# Reading a Nanobody Interface on a Streptomyces VOC Family Protein

Near the end of this target, on a helix, sits an arginine with a long, positively charged side chain. It borders a strand that carries a second arginine, and between and around the two lie nonpolar patches. A binder here has to answer both charge and grease.

The target is a VOC family protein from Streptomyces, and the sequence shown may be one domain of it. The binder is a nanobody, a single antibody domain that reaches its target mainly through three loops, CDR1 to CDR3. Everything below, structures and outcomes alike, is computed by a structure prediction model; no experiment has checked it.

Target sequence: MTILKTYARLWTDDLDHALPLLEQLTGEQPHLRLAFEKVGLAAIGDFLVIAGPAEERAKYGHASATVVVEDLDALQATLVAAEATITTPVTDGPTGRFLYARHADGAGVEYVEWNRQLVGRLIRA

Starting nanobody: QVQLQESGGGLVQAGGSLRLSCAASGTLVSFVTMGWYRQAPGKERELVAGINSGGRTNYADSVKGRFTISRDNAKNTVYLQMNSLKPEDTAVYYCAVALVYVSGSPPEPDYWGQGTQVTVSS

Predicted complex (target, then binder):
């Protein structure tokens, strides 16, 4: 259940509109891009930018952070023991497995377990 | 599920041109990395041209200056314009999608089309 990376989420209609400022602020280029359902995502620095039509990206607006962990099953057990609600069960996605939780205090968070290849390239590189 | 349908292949004389089309469904071409690959008889499949979600393109050295990849987001379609064709361009051409792009890494396609034959006669 070790936390490997934490992203602050940002929402936009178009990645090309949002990324130039983030490139300037972080001094970096996006290290990860992916498509999921009807949104496109880009990770840059500690930001995860979620792009798409307003109605599509709004589906992701309830979670303020994306947290990458080593062991999603162990994390889920810890969340449940801490009285969090699992609002989206463990689901397969392009980078690995994910879930959404609402903590007992009301915070909404996406938790992701990246596949080993992606961890090797982006965390342990 | 992502589905890819290539079209536009055929027989053409050396020096000629063809435009290949790849119609996508189940994803938006603007959100993914799209690629054209080719496989000639007795050879391994090779990347010919790619376009990432940010619109940045890349090409194999053997086709630079002759081939152009582009996309039309409204039609959800990616194209490969092939000019100045040579007999060595003869191959089956495949459209491919990678859902994930990692900076500094070659794309790893998740979905492939069925392929379209391009034959360049001398």
């Amino acid at each position: 259940m070790t936390i490997l990376k934490t992203y602050a989420r940002l929402w936009t209609d178009d990645l090309d509109h949002a990324l130039p400022l983030l490139e300037q602020l972080t001094g970096e280029q996006p290290h990860l891009r992916l498509a999921f359902e009807k949104v496109g995502l880009a990770a840059i620095g500690d930001f995860l930018v979620i792009a798409g039509p307003a109605e599509e990206r709004a589906k992701y607006g309830h979670a303020s952070a994306t947290v990458v962990v080593e062991d999603l099953d162990a994390l889920q057990a810890t969340l449940v023991a801490a009285e969090a609600t699992i609002t989206t069960p463990v689901t397969d996605g392009p980078t690995g497995r994910f879930l959404y939780a609402r903590h007992a205090d009301g915070a909404g968070v996406e938790y992701v377990e990246w596949n080993r290849q992606l961890v090797g390239r982006l965390i342990r590189a | 599920q992502v589905q890819l349908q290539e079209s536009g292949g055929g027989l053409v004389q050396a020096g000629g041109s063809l435009r290949l089309s790849c119609a996508a469904s189940g994803t938006l071409v603007s959100f993914v990395t799209m690629g054209w690959y080719r496989q000639a008889p007795g050879k391994e499949r090779e990347l010919v041209a790619g376009i990432n979600s940010g619109g940045r393109t890349n090409y194999a050295d053997s086709v630079k200056g002759r081939f152009t990849i582009s996309r039309d987001n409204a039609k959800n379609t990616v194209y490969l314009q092939m000019n100045s064709l040579k007999p060595e361009d003869t191959a089956v051409y495949y459209c491919a999608v990678a859902l994930v792009y990692v900076s500094g890494s070659p794309p790893e396609p998740d979905y492939w089309g069925q392929g379209t034959q391009v034959t360049v006669s001398s």

Residues are numbered sequentially along each chain shown, not by an antibody scheme. The two target arginines are Arg121, on the helix, and Arg33, on the strand. In the starting model, the binder's CDR3 runs beside that strand: Leu99, Tyr101 and Ser103 form backbone hydrogen bonds with target Ala35, Arg33 and His31. Binder Ser105 and Glu108 reach target Arg121, while Val102 packs against target Leu122. CDR2 contributes Ser53, hydrogen-bonded to target Arg33, and CDR1 contributes Phe31, which lies on target Lys38, Val39 and Gly40.

Each variant below is compared with the parent, the best design so far. An edit is carried forward only if its variant becomes the new parent.

## 1. Pro106→Asp / Pro107→Gly

Binding of the nanobody after Pro106→Asp/Pro107→Gly is predicted to be worse than that of the parent, here the starting design. Both prolines sit late in CDR3, and neither has a lasting contact with the target before or after the edits. The contacts therefore don't explain the loss. One possibility is that the loop becomes more flexible without its two rigid prolines. The parent is unchanged.

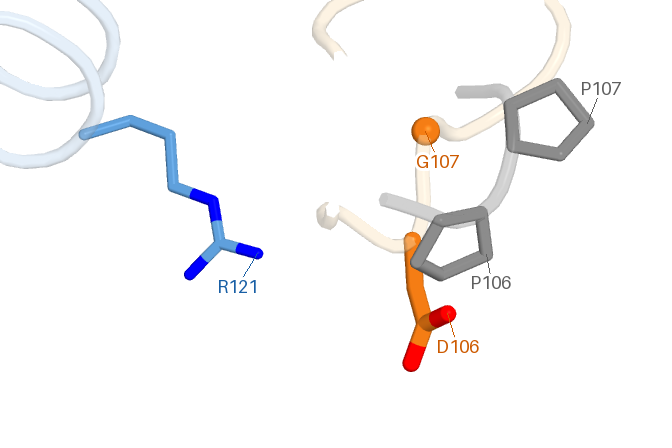
Pro106→Asp/Pro107→Gly near target Arg121, with the old side chains in gray, the new ones in orange and the target in blue. The close-ups each come from a single predicted structure, whose polar contacts are dashed; the description keeps to bonds found in a majority of the models.

## 2. Gly54→Glu / Val102→Ala

As a variant of the parent, Gly54→Glu/Val102→Ala is predicted to be a far weaker binder of the target. In the parent, CDR2 Gly54 only grazes target Asp16 and Arg33, while CDR3 Val102 packs on target Leu122. The model finds no reliable placement for the variant, so there are no new contacts to read. Alanine's smaller side chain may fill the nonpolar spot by Leu122 less well, but the glutamate could equally be at fault. The parent stays.

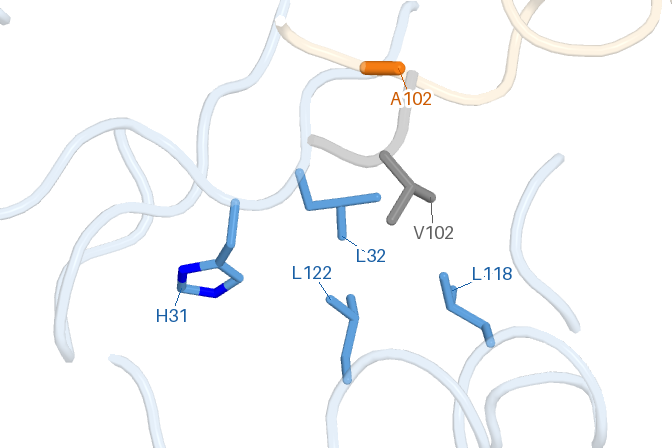
Val102→Ala, laid onto the parent's pose, near target His31, Leu32, Leu118 and Leu122.

## 3. Leu28→Phe

The Leu28→Phe variant looks like neither a better nor a worse binder than the parent, according to the prediction. Leu28, in CDR1, has no lasting target contact in this parent; phenylalanine in its place packs on target Lys38. The larger aromatic ring gains a contact, yet that contact seems to add little. The edit is not carried forward.

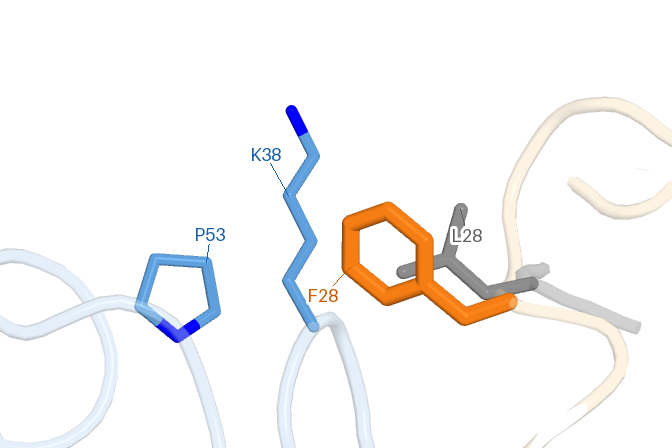
Leu28→Phe beside target Lys38 and Pro53.

## 4. Ser103→Pro

Binding of the nanobody after Ser103→Pro is predicted to be better than that of the parent. In CDR3, Ser103 shares a backbone hydrogen bond with target His31 and packs on it; Pro103 keeps only the packing. Val102 also loses Leu122, and Val100 loses target Thr95. Against these losses, Phe31 in CDR1 spreads onto target Ala51 and Gly52, and this wider nonpolar contact may compensate. How an edit in CDR3 shifts CDR1 is not clear from the contacts. This variant becomes the parent.

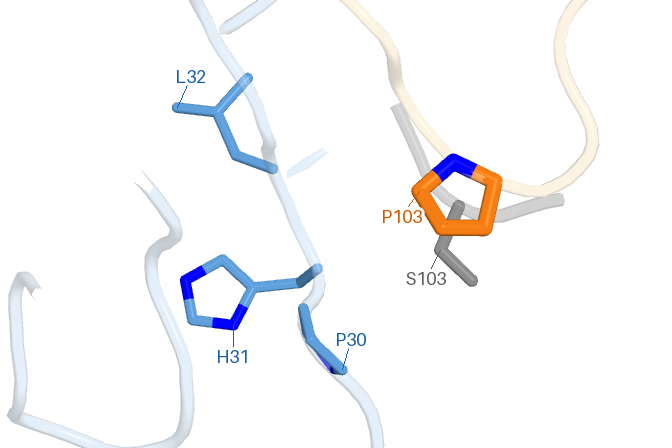
Ser103→Pro against target Pro30, His31 and Leu32.

## 5. Gly54→Asp / Ser105→Asp

As a variant of the new parent, Gly54→Asp/Ser105→Asp is predicted to be a stronger binder of the target. In CDR2, Gly54 merely brushes target Arg33, whereas Asp54 packs on it. In CDR3, Ser105 has a hydrogen bond to target Arg121, which Asp105 replaces with a salt bridge. Val102 now packs on Arg121 as well, and the backbone of Pro103 hydrogen-bonds to it. Negative charge near two arginines is a likely reason for the gain, though the two edits can't be told apart. Both are carried forward.

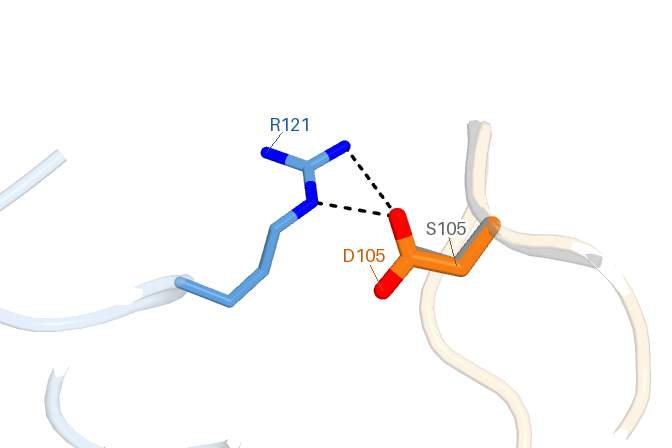
Ser105→Asp facing target Arg121.

## 6. Gly26→Leu / Ser53→Asp

The Gly26→Leu/Ser53→Asp variant looks like a far worse binder than the parent in the prediction. At first sight the CDR2 edit pays off, since Ser53 hardly meets target Arg33 in this parent and Asp53 forms a salt bridge with it. But neighboring Asp54 gives up its own packing on Arg33, and Phe31 leaves Ala51 and Gly52 while gaining Ala35. In CDR1, Gly26 trades a faint touch on target Glu37 for a leucine with no lasting contact. Perhaps two adjacent acids crowd one arginine with like charge, but the leucine may matter just as much. The parent stays.

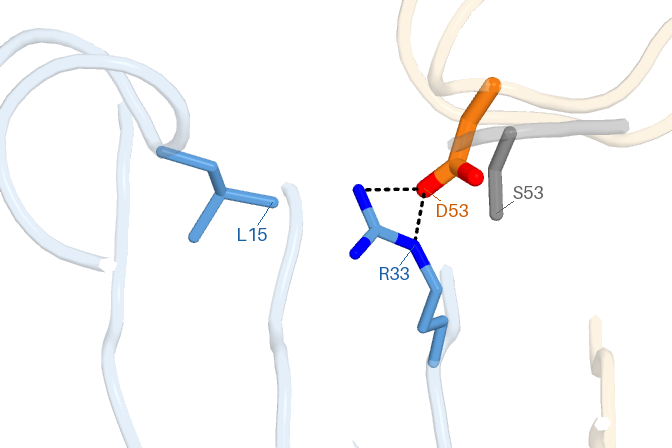
Ser53→Asp near target Leu15 and Arg33.

## 7. Phe31→Val

Binding of the nanobody after Phe31→Val is predicted to be worse than that of the parent. Phe31, in CDR1, packs across target Leu15, Lys38, Val39, Gly40, Ala51 and Gly52. Val31 keeps Val39 and Gly40 and adds Ala35, but loses the other four. Valine is nonpolar too, so the likely shortfall is size: it is too small to span the same patch. The parent is unchanged.

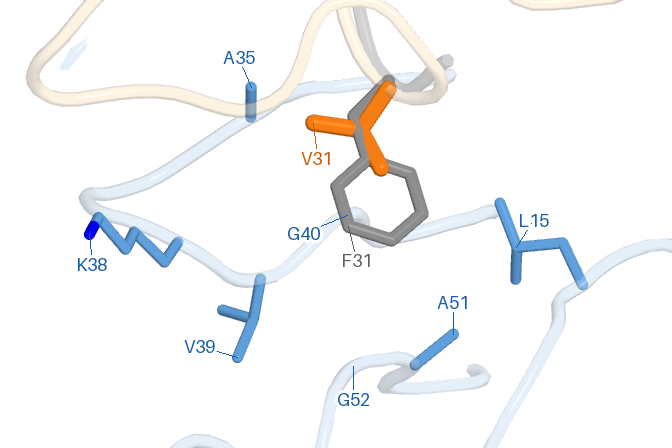
Phe31→Val over target Leu15, Ala35, Lys38, Val39, Gly40, Ala51 and Gly52.

## 8. Gly26→Glu / Val102→Glu

As a variant of the parent, Gly26→Glu/Val102→Glu is predicted to be a far weaker binder of the target. Gly26 lightly touches target Glu37, and Val102 packs on target Arg121. The variant has no dependable modelled pose, so its new contacts are unknown. A glutamate at 26 would bring negative charge toward Glu37, a plausible source of repulsion, but the edit at 102 can't be excluded. Neither edit is kept.

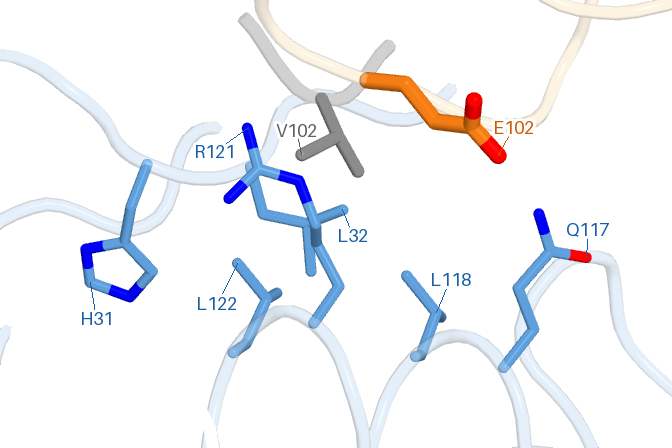
Val102→Glu, laid onto the parent's pose, near target His31, Leu32, Gln117, Leu118, Arg121 and Leu122.

## 9. Gly26→Tyr / Leu99→Val

The Gly26→Tyr/Leu99→Val variant looks like a worse binder than the parent, as predicted by the model. In CDR3, Val99 preserves what Leu99 does: a backbone hydrogen bond with target Ala35 and packing on target Pro94. In CDR1, Tyr26 makes only a faint contact with target Lys38, while Phe31 loses Lys38 and Gly52. The bulk of tyrosine may disturb its loop, though the pairing leaves this open. The parent stays.

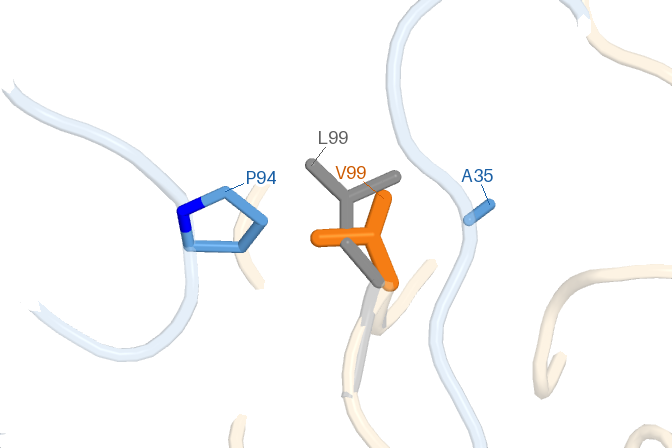
Leu99→Val beside target Ala35 and Pro94.

## 10. Ser30→Arg / Arg56→Ser

Binding of the nanobody after Ser30→Arg/Arg56→Ser is predicted to be better than that of the parent. Ser30, in CDR1, has no lasting target contact, but Arg30 forms a salt bridge with target Asp14. In CDR2, position 56 has no steady contact either before or after. The new pairing of opposite charges is the most visible reason for the gain, although no variant tests Ser30→Arg alone. Both edits enter the new parent.

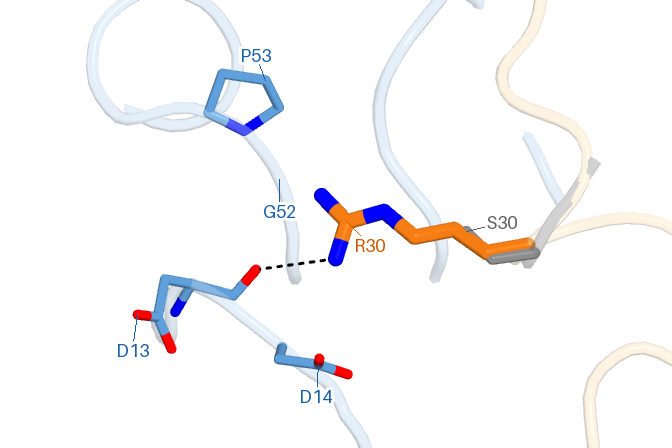
Ser30→Arg near target Asp13, Asp14, Gly52 and Pro53.

## 11. Phe31→Ser

As a variant of the new parent, Phe31→Ser is predicted to be a weaker binder of the target. The broad packing of Phe31 on Leu15, Lys38, Val39, Gly40, Ala51 and Gly52 shrinks to light touches on target Leu34, Ala35, Val39 and Gly40. Nearby Leu28 also loses its packing on target Pro53. Serine is small and polar, so it probably suits this nonpolar patch poorly. Phe31 remains in the parent.

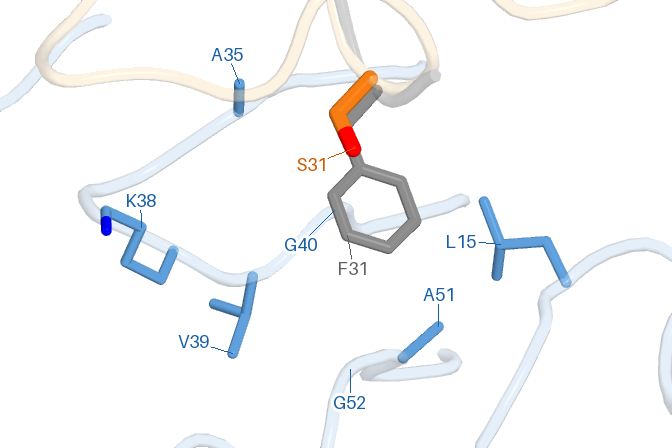
Phe31→Ser over target Leu15, Ala35, Lys38, Val39, Gly40, Ala51 and Gly52.

## 12. Arg30→Gln / Tyr101→Met

The Arg30→Gln/Tyr101→Met variant looks like a worse binder than the parent by prediction. In CDR1, Gln30 has no steady target contact where Arg30 held a salt bridge with Asp14. In CDR3, Met101 retains both the backbone hydrogen bond with target Arg33 and the packing on it. Glutamine carries no charge, so the lost salt bridge is a reasonable suspect, but a contribution from the missing tyrosine ring can't be ruled out. The parent stays.

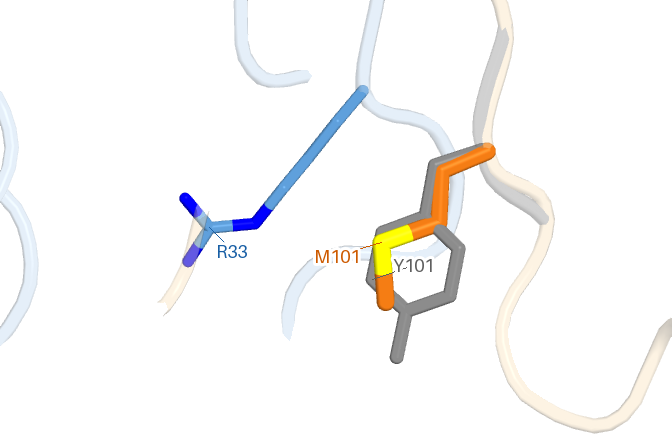
Tyr101→Met against target Arg33.

## 13. Phe31→Gln / Val102→Gln

Binding of the nanobody after Phe31→Gln/Val102→Gln is predicted to be far worse than that of the parent. Phe31 covers the nonpolar patch from CDR1, and Val102 packs on target Arg121 from CDR3. With both changed, the model no longer gives a trustworthy pose. Two nonpolar side chains become polar at once, which may weaken both regions; the share of each is unknown. Neither edit is kept.

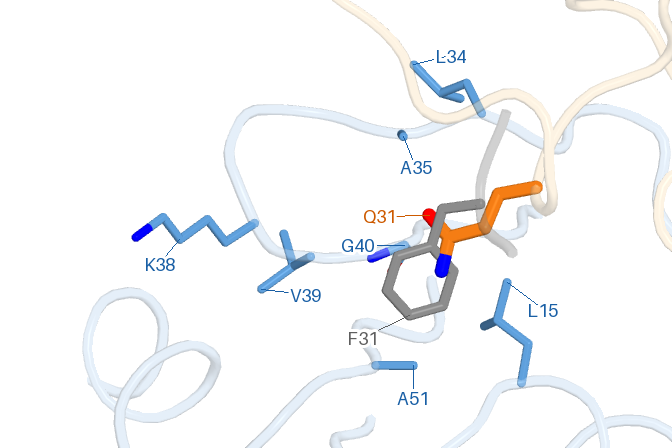
Phe31→Gln near target Leu15, Leu34, Ala35, Lys38, Val39, Gly40 and Ala51.

## 14. Val32→Trp / Glu108→Val

As a variant of the parent, Val32→Trp/Glu108→Val is predicted to be a far weaker binder of the target. In CDR1, Val32 slightly touches target Ala35, and Trp32 has no lasting contact. In CDR3, Glu108 hydrogen-bonds to target Gln117, which Val108 does not. Phe31 also leaves Leu15, while Thr27 gains a hydrogen bond to the backbone of target Glu37. Valine's nonpolar side chain can't replace the glutamate's hydrogen bond, but the bulky tryptophan may be just as costly. The parent is unchanged.

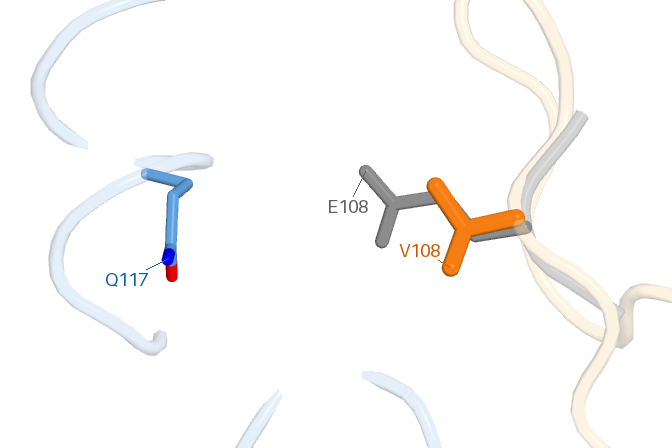
Glu108→Val near target Gln117.

## 15. Thr27→Arg

The Thr27→Arg variant looks like a worse binder than the parent, again as a prediction. Thr27, in CDR1, lightly touches target Ala35 and Glu37; Arg27 finds no steady partner. Around it, Leu28 loses Lys38 and Pro53, and Phe31 loses Leu15. The long, charged side chain probably disturbs its nonpolar neighbors without earning a contact of its own. The edit is not carried forward.

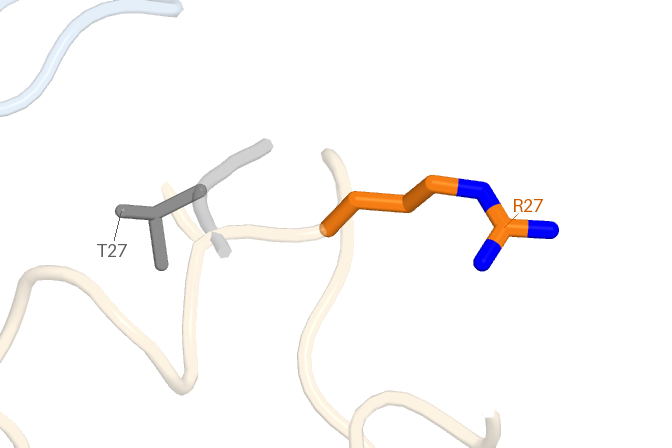
Thr27→Arg, with the old binder laid onto the new pose and no target residue close enough to be drawn.

## The final design

The best design overall is the variant from section 10. It differs from the start by Ser30→Arg, Gly54→Asp, Arg56→Ser, Ser103→Pro and Ser105→Asp, and it is predicted to bind far better than the start.

Final nanobody: QVQLQESGGGLVQAGGSLRLSCAASGTLVRFVTMGWYRQAPGKERELVAGINSDGSTNYADSVKGRFTISRDNAKNTVYLQMNSLKPEDTAVYYCAVALVYVPGDPPEPDYWGQGTQVTVSS

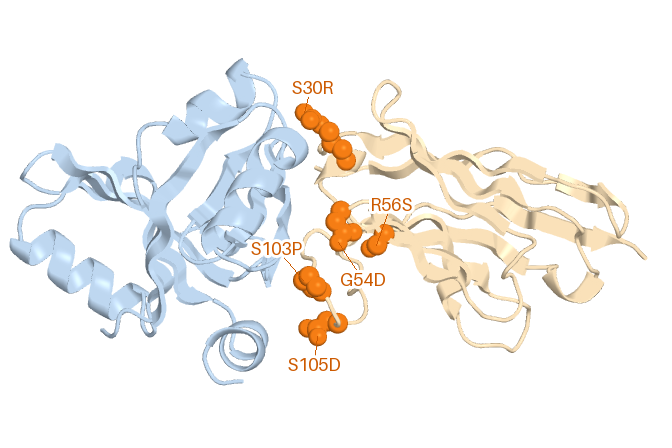
The whole final complex, with the target in pale blue, the binder in pale orange and the side chains that differ from the start as orange spheres.

## What this target wants from a binder

The predictions favor a large aromatic side chain at binder position 31, resting on the patch formed by target Leu15, Lys38, Val39, Gly40, Ala51 and Gly52. Valine and serine each fare worse there on their own, and glutamine fares far worse alongside a second edit.

They also favor acids facing the target's arginines: Asp105 toward Arg121 and Asp54 toward Arg33, though these were only tested together. More acid is not automatically better, since adding Asp53 beside Asp54, together with Gly26→Leu, is far worse. Arginine at position 30 suits target Asp14, with the caution that both tests there include another edit.

In CDR3, proline at 103 is favored by a clean single-edit comparison. Valine at 102 looks worth keeping, as alanine, glutamate and glutamine all accompany large losses, each time with a partner edit. Leu99, Tyr101 and Glu108 are also best left alone on present evidence, as are Pro106 and Pro107, despite their lack of steady contacts.

In CDR1, the predictions advise against replacing Gly26 with leucine, glutamate or tyrosine, or Thr27 with arginine. Position 28 is more tolerant: leucine and phenylalanine come out about equal in the starting design. The broader lesson is to match charge with charge, keep the nonpolar patch covered, and remember that a new contact does not guarantee a better binder.